The surface covered by this antibody Fv was a helical stretch of a DUF3805 domain-containing protein from Cyanobacteriota, together with nearby strands and loops. It mixed hydrophobic and aromatic side chains with polar and charged ones. All structures here were computed, so every effect on binding is a prediction rather than a measurement.

Target sequence: MAYWVKVFYERKEYVINFDRVNAFCYEKNGRVTFWLPDSAIPVVINPQNNLEDYQKILDYIEKVTGLEVENAYWVKILYERNEYVINLNCISSFCQEQNGRITFWLPDGTIPIVINPVNNPESYNKVLQFVQKTTGYSFS

Starting Fv: VH: QVQLVQSGAEVKKPGSSVKVSCKASGYTFNRLNIHWVRQAPGQGLEWIGYIFSVVDYIEYNQKFKDKATITADESTNTAYMELSSLRSEDTAVYYCARIGIFSGYWGQGTLVTVSS VL: DIQMTQSPSTLSASVGDRVTITCSASSSEGYVHWYQQKPGKAPKLLIYTTSDLYSGVPARFSGSGSGTEFTLTISSLQPDDFATYYCHQRYKQRLTFGQGTKVEVK

Co-folded model of the target and the binder:
């Protein structure tokens, strides 16, 4: 059953199907960003002025990262000093560059994540393991 | 995944104070988001207060406003509750809990006994 | 402040009985949680968001309701189900609990 959440953002009430939200970004300043399904419009929740909706997002993240669901693969990835929580099963492609970096794009297609195996080996290995387990292919 | 581990039982004299700790682990984002709840012997559950440490938000049940002081240490991922001017009526089990829309994680409880 | 009132306060039942516990809230966002607590133990989540069964909870437990009126039902009481049950609501980070319903051996 889809989880619909009502949030108040920029003086509007949104009713959002959170089961279609596949990435969250936690910023150093405490804000959490997610993107509206299909539109890629960012919704940025500041806990200082919208604590209730912020808690809804944290509650949802705890739910989905605590579940072992066959069609969901949530991982936490550190990128550009932000912590991302991403459902890798929603990623359409992974690219290994000549220098060994892996690039993929967040769901809805607009934000690249570029993982360097030297300075971010933990996130890199998570992506490698997902690709190998899910597709059977390995990068060289 | 989420675990809350509380400090051990305390026996205290009337008029003294006690500080109970609650160490949290297993969060996706390291966010202390902790409720304190008490349960007197043979009684129901009673909310004391709440802390969300990211924005230093603290809220108390009015009943406990002058009794309890809630704090947090983000560096150790630990919430604290101090009870002051203890009386025999403060004898209870004190729980920390992380209560969300989809979950309810509780510490094991800390028995505080106030006796002459 | 929101108040929650459970009924009954105590319920005597036998293994195999259908048990129903009700919870009224003075005001609500439309959701309640149900907890089971055994002596000396922390409360244990059974039902969240009124009707959703928490992981590992037997299917004989169910929840229903809307607005300010909610029920917890145990379809066929088992020996492990003798305990105290609490309804609970979170509203703007404040928690309110019902007074509890003790289900005991008839």
């Amino acid at each position: 059953m889809a989880y619909w959440v009502k949030v108040f953002y920029e003086r509007k009430e949104y009713v959002i199907n959170f089961d279609r939200v596949n990435a969250f970004c936690y910023e150093k300043n405490g804000r959490v960003t997610f993107w509206l399904p299909d539109s890629a419009i960012p919704v940025v929740i500041n806990p200082q002025n919208n604590l209730e909706d912020y808690q809804k997002i944290l509650d949802y993240i705890e739910k989905v990262t605590g579940l072992e669901v066959e069609n969901a693969y949530w991982v936490k990835i550190l990128y550009e000093r932000n912590e991302y929580v991403i459902n890798l099963n929603c990623i359409s492609s992974f690219c290994q560059e000549q220098n060994g970096r892996i690039t993929f794009w967040l769901p809805d297609g607009t934000i690249p994540i570029v993982i360097n195996p030297v300075n971010n080996p933990e996130s890199y290995n998570k992506v490698l393991q997902f690709v190998q387990k899910t597709t059977g292919y390995s990068f060289s | 995944q989420v675990q809350l581990v509380q400090s051990g039982a305390e026996v205290k004299k009337p008029g003294s104070s006690v500080k109970v700790s609650c160490k949290a682990s297993g969060y996706t984002f390291n966010r202390l988001n902790i409720h304190w709840v008490r349960q007197a012997p043979g009684q129901g559950l009673e909310w004391i207060g709440y802390i969300f440490s990211v924005v230093d938000y603290i809220e108390y049940n009015q009943k406990f406003k002058d009794k309890a002081t809630i704090t947090a240490d983000e560096s150790t991922n630990t919430a604290y509750m101090e009870l002051s001017s203890l009386r025999s009526e403060d004898t209870a089990v004190y729980y920390c809990a992380r209560i969300g829309i989809f979950s309810g994680y509780w510490g094991q409880g800390t028995l505080v006994t106030v006796s002459s | 402040d929101i108040q929650m009132t459970q009924s009954p306060s105590t319920l005597s039942a036998s293994v195999g009985d259908r048990v129903t516990i009700t919870c009224s809230a003075s005001s609500s966002e439309g959701y309640v949680h149900w907890y089971q607590q055994k002596p000396g133990k922390a409360p244990k989540l059974l039902i969240y968001t009124t009707s959703d069964l928490y992981s590992g909870v037997p299917a004989r437990f169910s929840g229903s309701g809307s607005g300010t009126e909610f029920t917890l039902t145990i379809s066929s009481l088992q020996p492990d189900d003798f305990a105290t049950y609490y309804c609970h609501q979170r509203y703007k980070q404040r928690l309110t609990f019902g007074q509890g319903t003790k289900v005991e051996v008839k």

Binder residues are marked VH or VL, and unmarked residues belong to the target. Numbering is sequential along each chain.

At the start, VH F29 lay against Y26, L58, I61, E83 and V85, while CDR-H2 covered the area around L51 and Y54. VH R98 and VL R90 formed salt bridges with E62 and D59, respectively. Each mutant was built on and compared with the template, the best design up to that point.

VH F52H/R98H/S103K underperformed the starting Fv in silico. It could not be placed reliably on the target, so its contacts were unknown. In the template, VH F52 had rested on L51, Y54 and L58, VH R98 had paired with E62, and VH S103 had only grazed E62. A mostly neutral histidine would probably replace that salt bridge poorly, although no substitution was tested alone.

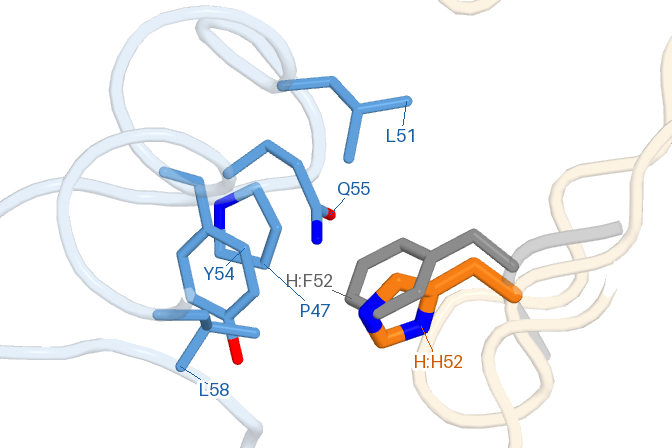
VH F52H near L51, Y54 and L58, with the old side chain in gray, the new one in orange and target residues in blue. In every panel, a dashed line is a polar contact in that particular model; only those that persist from model to model count as bonds in the text.

VH R31N/G100S/I101T improved predicted binding and became the template. In CDR-H3, VH S100 fitted against D59 more closely than glycine had. VH T101 gave up isoleucine's contact with K56 but kept the backbone hydrogen bond to D59 and added a side-chain bond. Small hydroxyl residues suit a carboxylate, which may have outweighed the loss of the hydrogen bond from VH R31 to Y26.

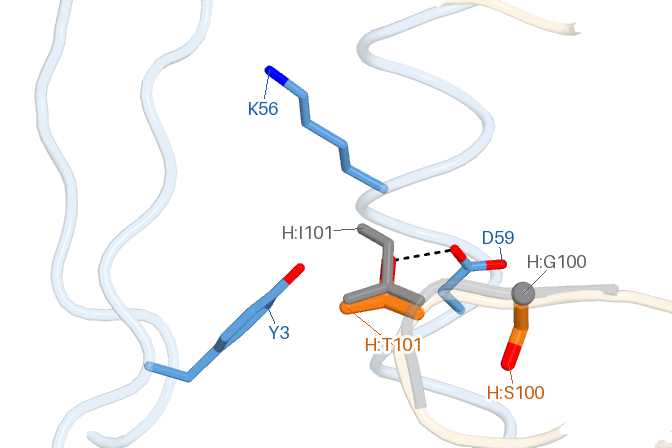
VH I101T and VH G100S beside Y3, K56 and D59.

With VH T28N/VL Q93R, predicted binding was essentially unchanged, and the template was kept. VH N28 still hydrogen-bonded to T65 but lacked the backbone bond to K76. VL R93 stayed on L51 and also reached Q55, while VH N33 lost its bond to Q55. These gains and losses may have cancelled.

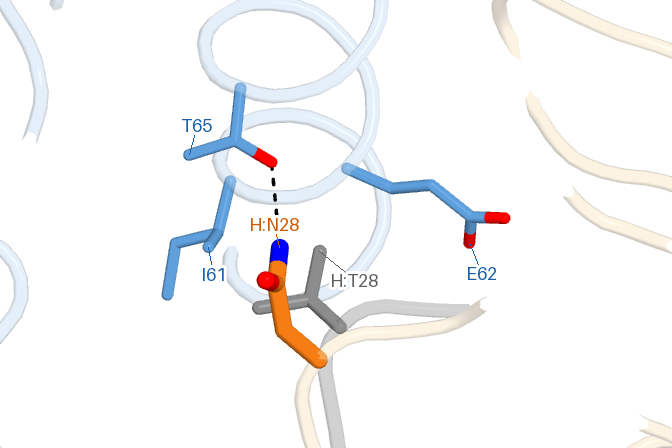
VH T28N with I61, E62 and T65.

VH V55I/F102L sharply reduced predicted binding, and no dependable complex emerged. VH V55 had contacted the loop residues P47 and Q48, and the ring of VH F102 had spanned Y3, D59, Y60 and K63. Both replacements were still hydrophobic, suggesting that shape mattered at one or both sites.

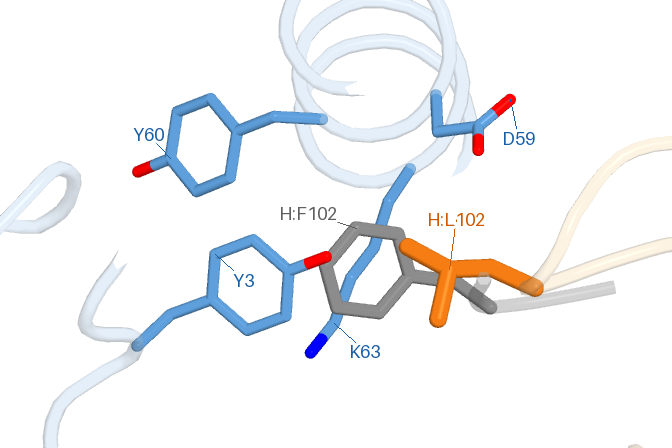
VH F102L among Y3, D59, Y60 and K63.

The mutant VH N33T/F102Y underperformed badly in silico, and its position on the target was uncertain. Threonine may have been too short to preserve the hydrogen bond from VH N33 to Q55, or the added hydroxyl may have fitted poorly where VH F102 had sat.

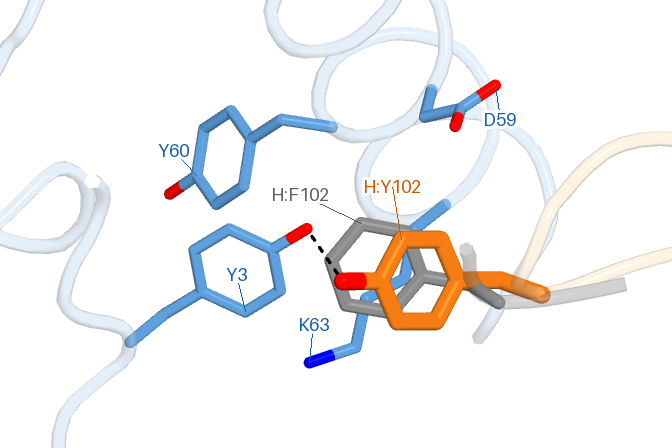
VH F102Y among Y3, D59, Y60 and K63.

VH T28V/F52L outperformed the template in silico, and both substitutions were carried forward. VH V28 lost the contacts with T65 but retained the backbone bond to K76. VH L52 touched only Y54, where phenylalanine had also reached L51 and L58. Nearby, VH N31 gained a hydrogen bond to Y26. Since the substituted residues themselves lost contacts, the benefit may have been indirect, through a small settling of the loops.

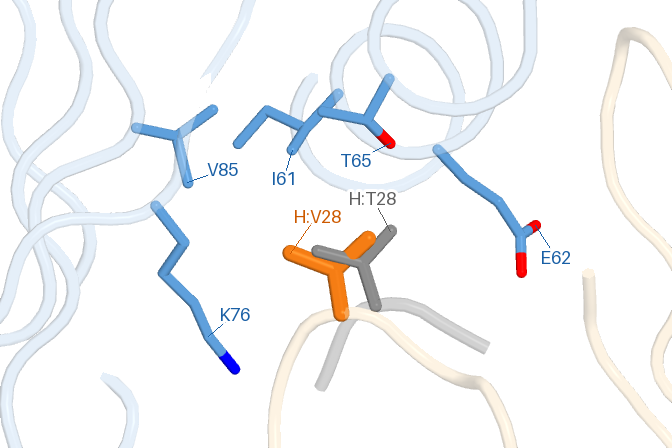
VH T28V with I61, E62, T65, K76 and V85.

For VH N33D/R98P/S103G, predicted binding was greatly reduced, and the model gave no trustworthy arrangement. The template had linked VH N33 to Q55 and VH R98 to E62. Proline could not form that salt bridge, and together with a flexible glycine it may have distorted CDR-H3. The aspartate's effect could not be separated from theirs.

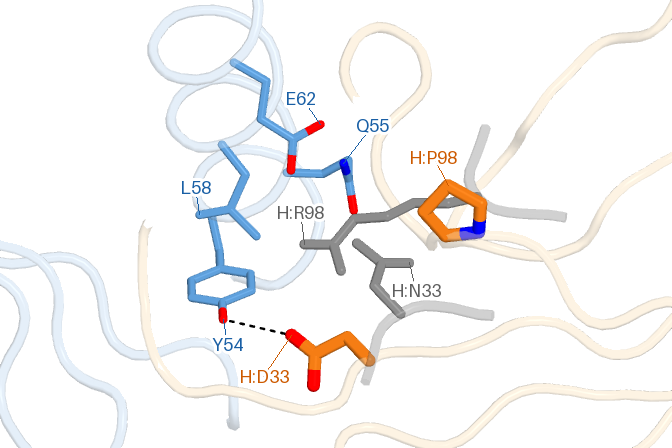
VH N33D and VH R98P near Y54, Q55, L58 and E62.

VH L52M/F102Y/S103N underperformed by a wide margin in silico. VH M52 added contact with L51, and VH N103 lost serine's faint touch on E62. VH Y102 hydrogen-bonded to Y3 but no longer met Y60. These modest changes did not readily explain so large a drop, though it matched the earlier mutants that replaced VH F102.

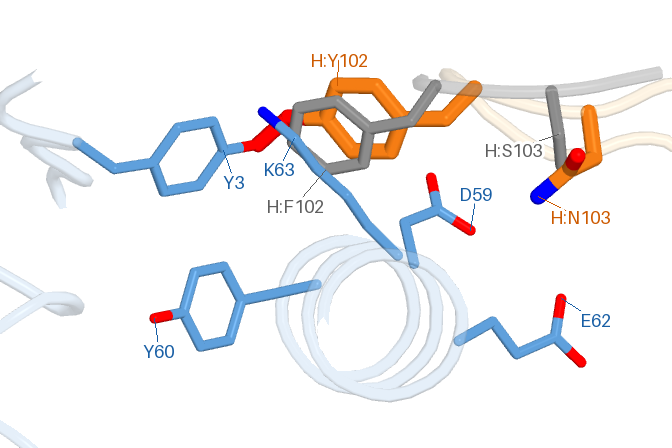
VH F102Y and VH S103N with Y3, D59, Y60, E62 and K63.

VH V54I/VH Y57F/VL Q93L reduced predicted binding. Valine had sat against the loop residue G30, whereas VH I54 only brushed it and its surroundings. VH F57 remained on L51, and VL L93 touched Q55 as well as L51. The looser fit at G30 or the removal of polar groups could have been responsible.

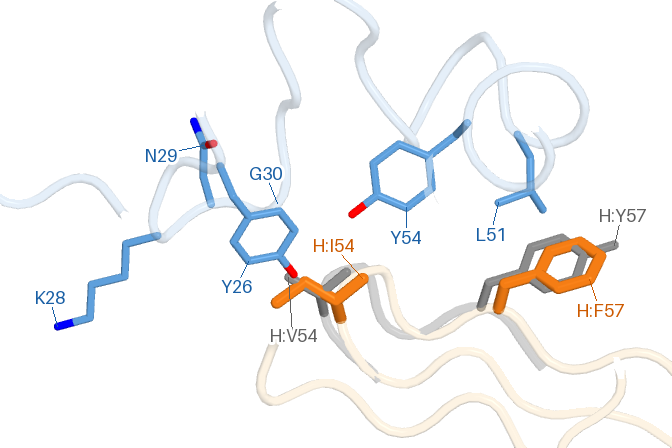
VH V54I and VH Y57F near Y26, N29, G30, L51 and Y54.

The pair VH N33Q/V54L underperformed in silico. VH Q33 preserved the hydrogen bond to Q55, and VH L54 contacted N29 in addition to G30. Both side chains had grown longer, but their contacts offered no clear reason for the decline.

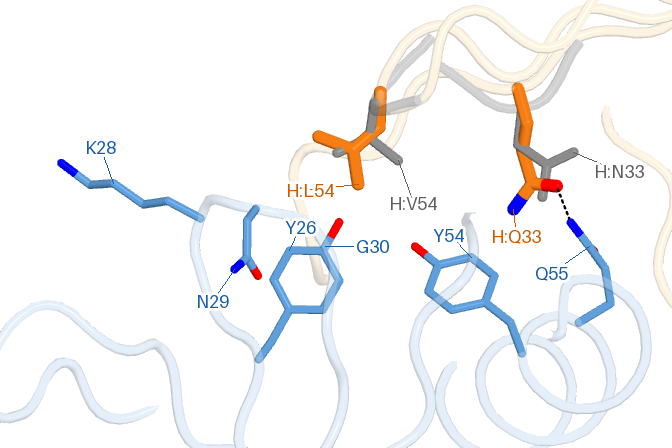
VH V54L and VH N33Q near N29, G30, Y54 and Q55.

With VH F29V/V55Q, predicted binding was much reduced. VH V29 still met Y26, L58 and I61 but fell short of the strand residues E83 and V85. VH Q55 left Q48 and hydrogen-bonded to Y54 and the G30 backbone, while VH V54 came away from G30. The new polar bonds apparently could not make up for the lost packing.

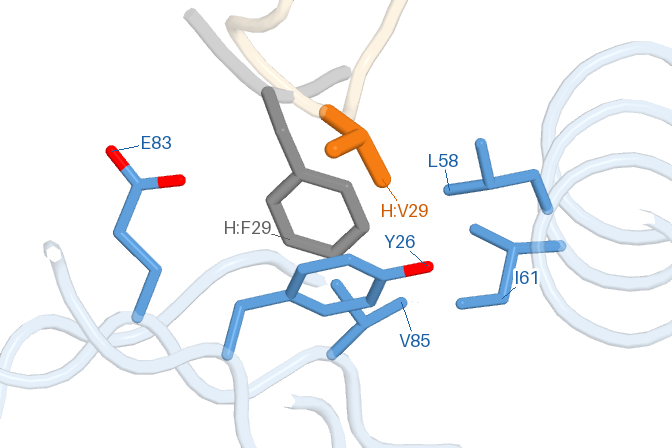
VH F29V among Y26, L58, I61, E83 and V85.

VH L52I/V54P underperformed the template in silico. VH I52 reached L51 as well as Y54, and VH P54 stayed on G30, but VH N31 lost its hydrogen bond to Y26. Proline and a beta-branched residue both restrict the backbone, so a change in CDR-H2 may have spread to CDR-H1.

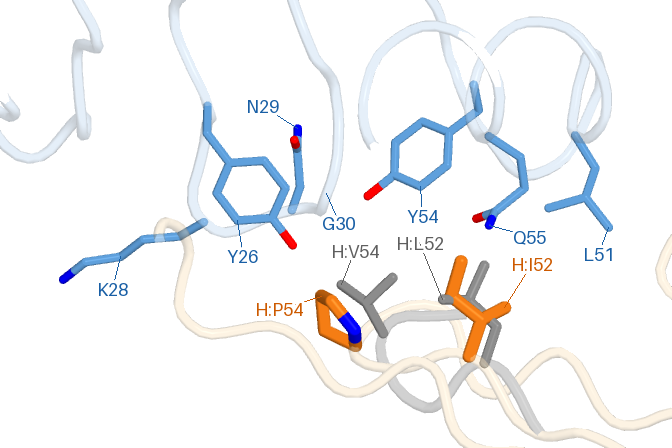
VH V54P and VH L52I near Y26, G30, L51 and Y54.

VH S100V/T101Q/Y105F strongly reduced predicted binding and left the Fv's placement unresolved. VH Y105 had made no lasting contact with the target. The likelier cause was therefore the replacement of the small hydroxyl residues at D59 with nonpolar valine and longer glutamine.

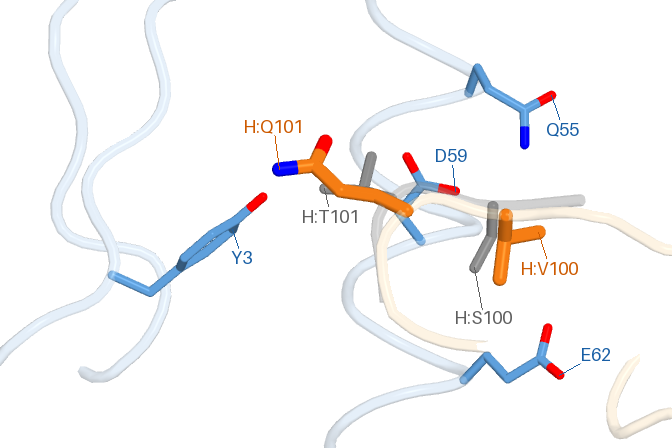
VH T101Q and VH S100V beside Y3, Q55, D59 and E62.

VH N33R/L52Y/S103K underperformed heavily in silico. VH R33 traded the bond to Q55 for contact with L58 and salt bridges to D59 and E62. VH Y52 added contact with L51 and a hydrogen bond to Y54, while VH K103 merely skimmed E62 and K63. However, VH N31 lost its bond to Y26 and VH V54 lost G30, suggesting that the bulkier residues disturbed the surrounding fit.

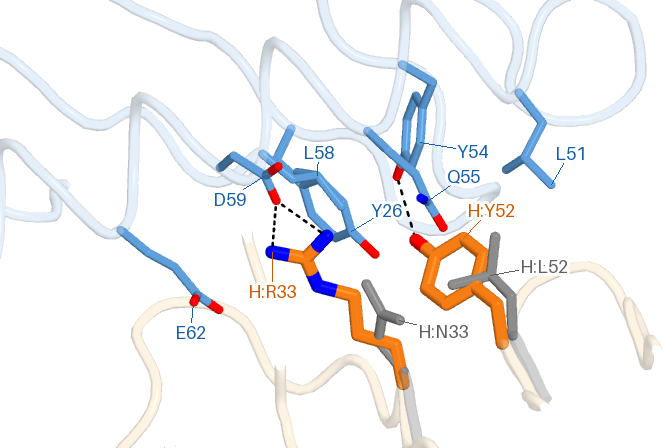
VH L52Y and VH N33R with L51, Y54, Q55, L58, D59 and E62.

For VH N33D/Y57H, predicted binding was improved, and this mutant became the template. VH H57 lay on L51 as tyrosine had, and VH D33 kept only marginal contact with Q55. VL Q93 now hydrogen-bonded to Q55, and VH R98 gained a salt bridge to D59. These indirect gains may explain the result, though neither substitution could be credited alone. The earlier drop with VH N33D thus probably owed more to its companions.

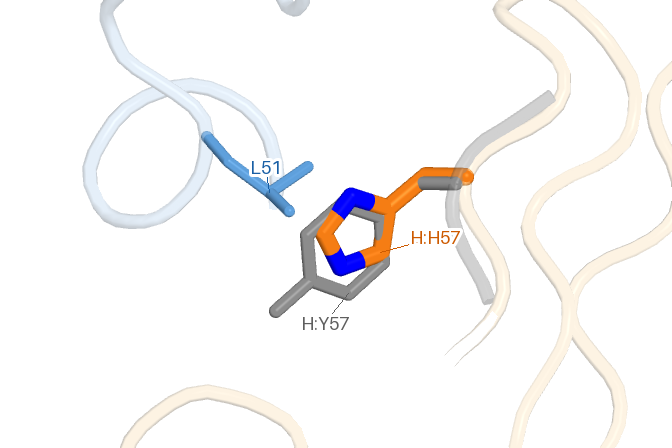
VH Y57H next to L51.

VH L52G/V55S left predicted binding about the same and was not adopted. Glycine removed the contact with Y54, and VH S55 exchanged Q48 for L51 while staying on P47. VH D56 gained a hydrogen bond to Q48, perhaps offsetting the lost packing and the loss of the VH R98 bridge to D59.

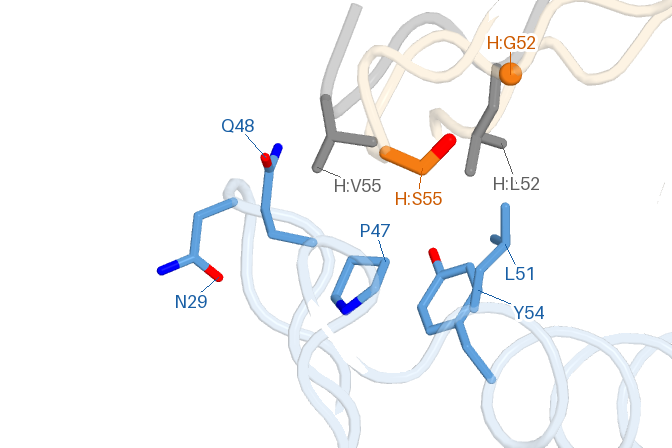
VH V55S and VH L52G near P47, Q48, L51 and Y54.

VH V28D/N30S/D33F greatly underperformed in silico, and the Fv shifted on the target. VH F33 spread over L51, Y54, Q55 and L58, VH D28 lost the backbone bond to K76, and VH S30, like the asparagine before it, made no stable contact. VH N31 and VH L52 found new contacts, but VH F29 left Y26, L58 and I61, which plausibly cost more than was gained.

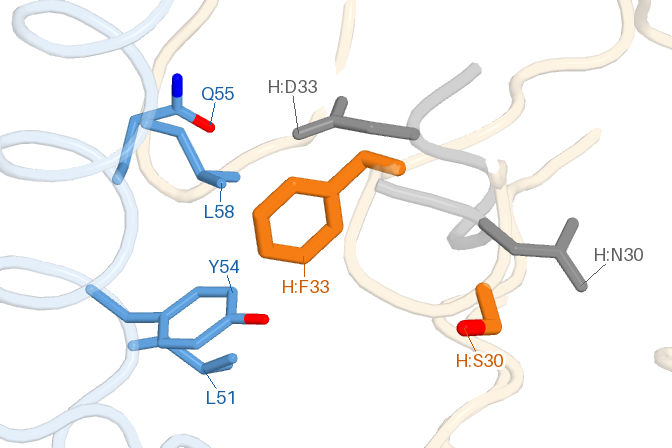
VH D33F and VH N30S with L51, Y54, Q55 and L58.

The best design overall was the template produced by VH N33D/Y57H, which carried VH T28V/R31N/N33D/F52L/Y57H/G100S/I101T and an unchanged VL. It far outperformed the starting Fv in silico, although confidence in its modeled interface was only moderate.

Final Fv: VH: QVQLVQSGAEVKKPGSSVKVSCKASGYVFNNLDIHWVRQAPGQGLEWIGYILSVVDHIEYNQKFKDKATITADESTNTAYMELSSLRSEDTAVYYCARISTFSGYWGQGTLVTVSS VL: DIQMTQSPSTLSASVGDRVTITCSASSSEGYVHWYQQKPGKAPKLLIYTTSDLYSGVPARFSGSGSGTEFTLTISSLQPDDFATYYCHQRYKQRLTFGQGTKVEVK

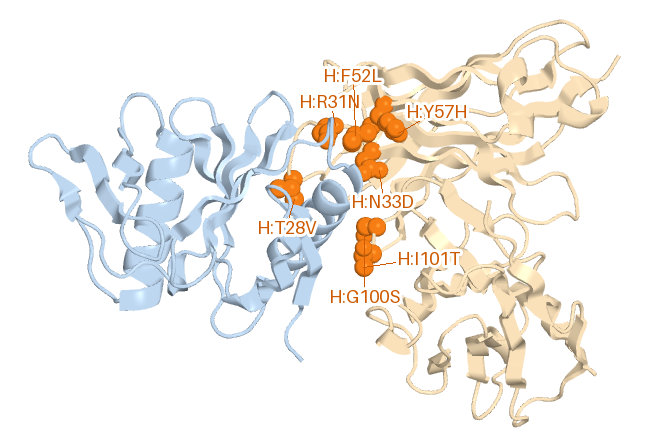
The final complex, with the target in pale blue, the binder in pale orange and side chains that differ from the start as orange spheres.

Taken together, the predictions favored phenylalanine at VH 29, against Y26, L58, I61, E83 and V85, and at VH 102, against Y3, D59, Y60 and K63. Around the acidic D59 and E62, they favored VH R98 and the small hydroxyl residues VH S100 and VH T101. VL R90 at D59 and VH Y50 at Q55 were never varied. The preferred design also bonded the VH V28 backbone to K76, VH N31 to Y26 and Y54, and VL Q93 to Q55. Modest side chains suited the rest: aspartate at VH 33, leucine at VH 52, valine at VH 54 and VH 55, and histidine at VH 57, with smaller residues tolerated at VH 52 and VH 55.

Because substitutions always came in groups, these preferences are inferences. The predictions argued against replacing either phenylalanine or VH R98, enlarging VH 100 and VH 101, and adding bulk at VH 33 or VH 54. Extra hydrogen bonds or salt bridges did not improve predicted binding when they came at the expense of the fit around Y26 and G30.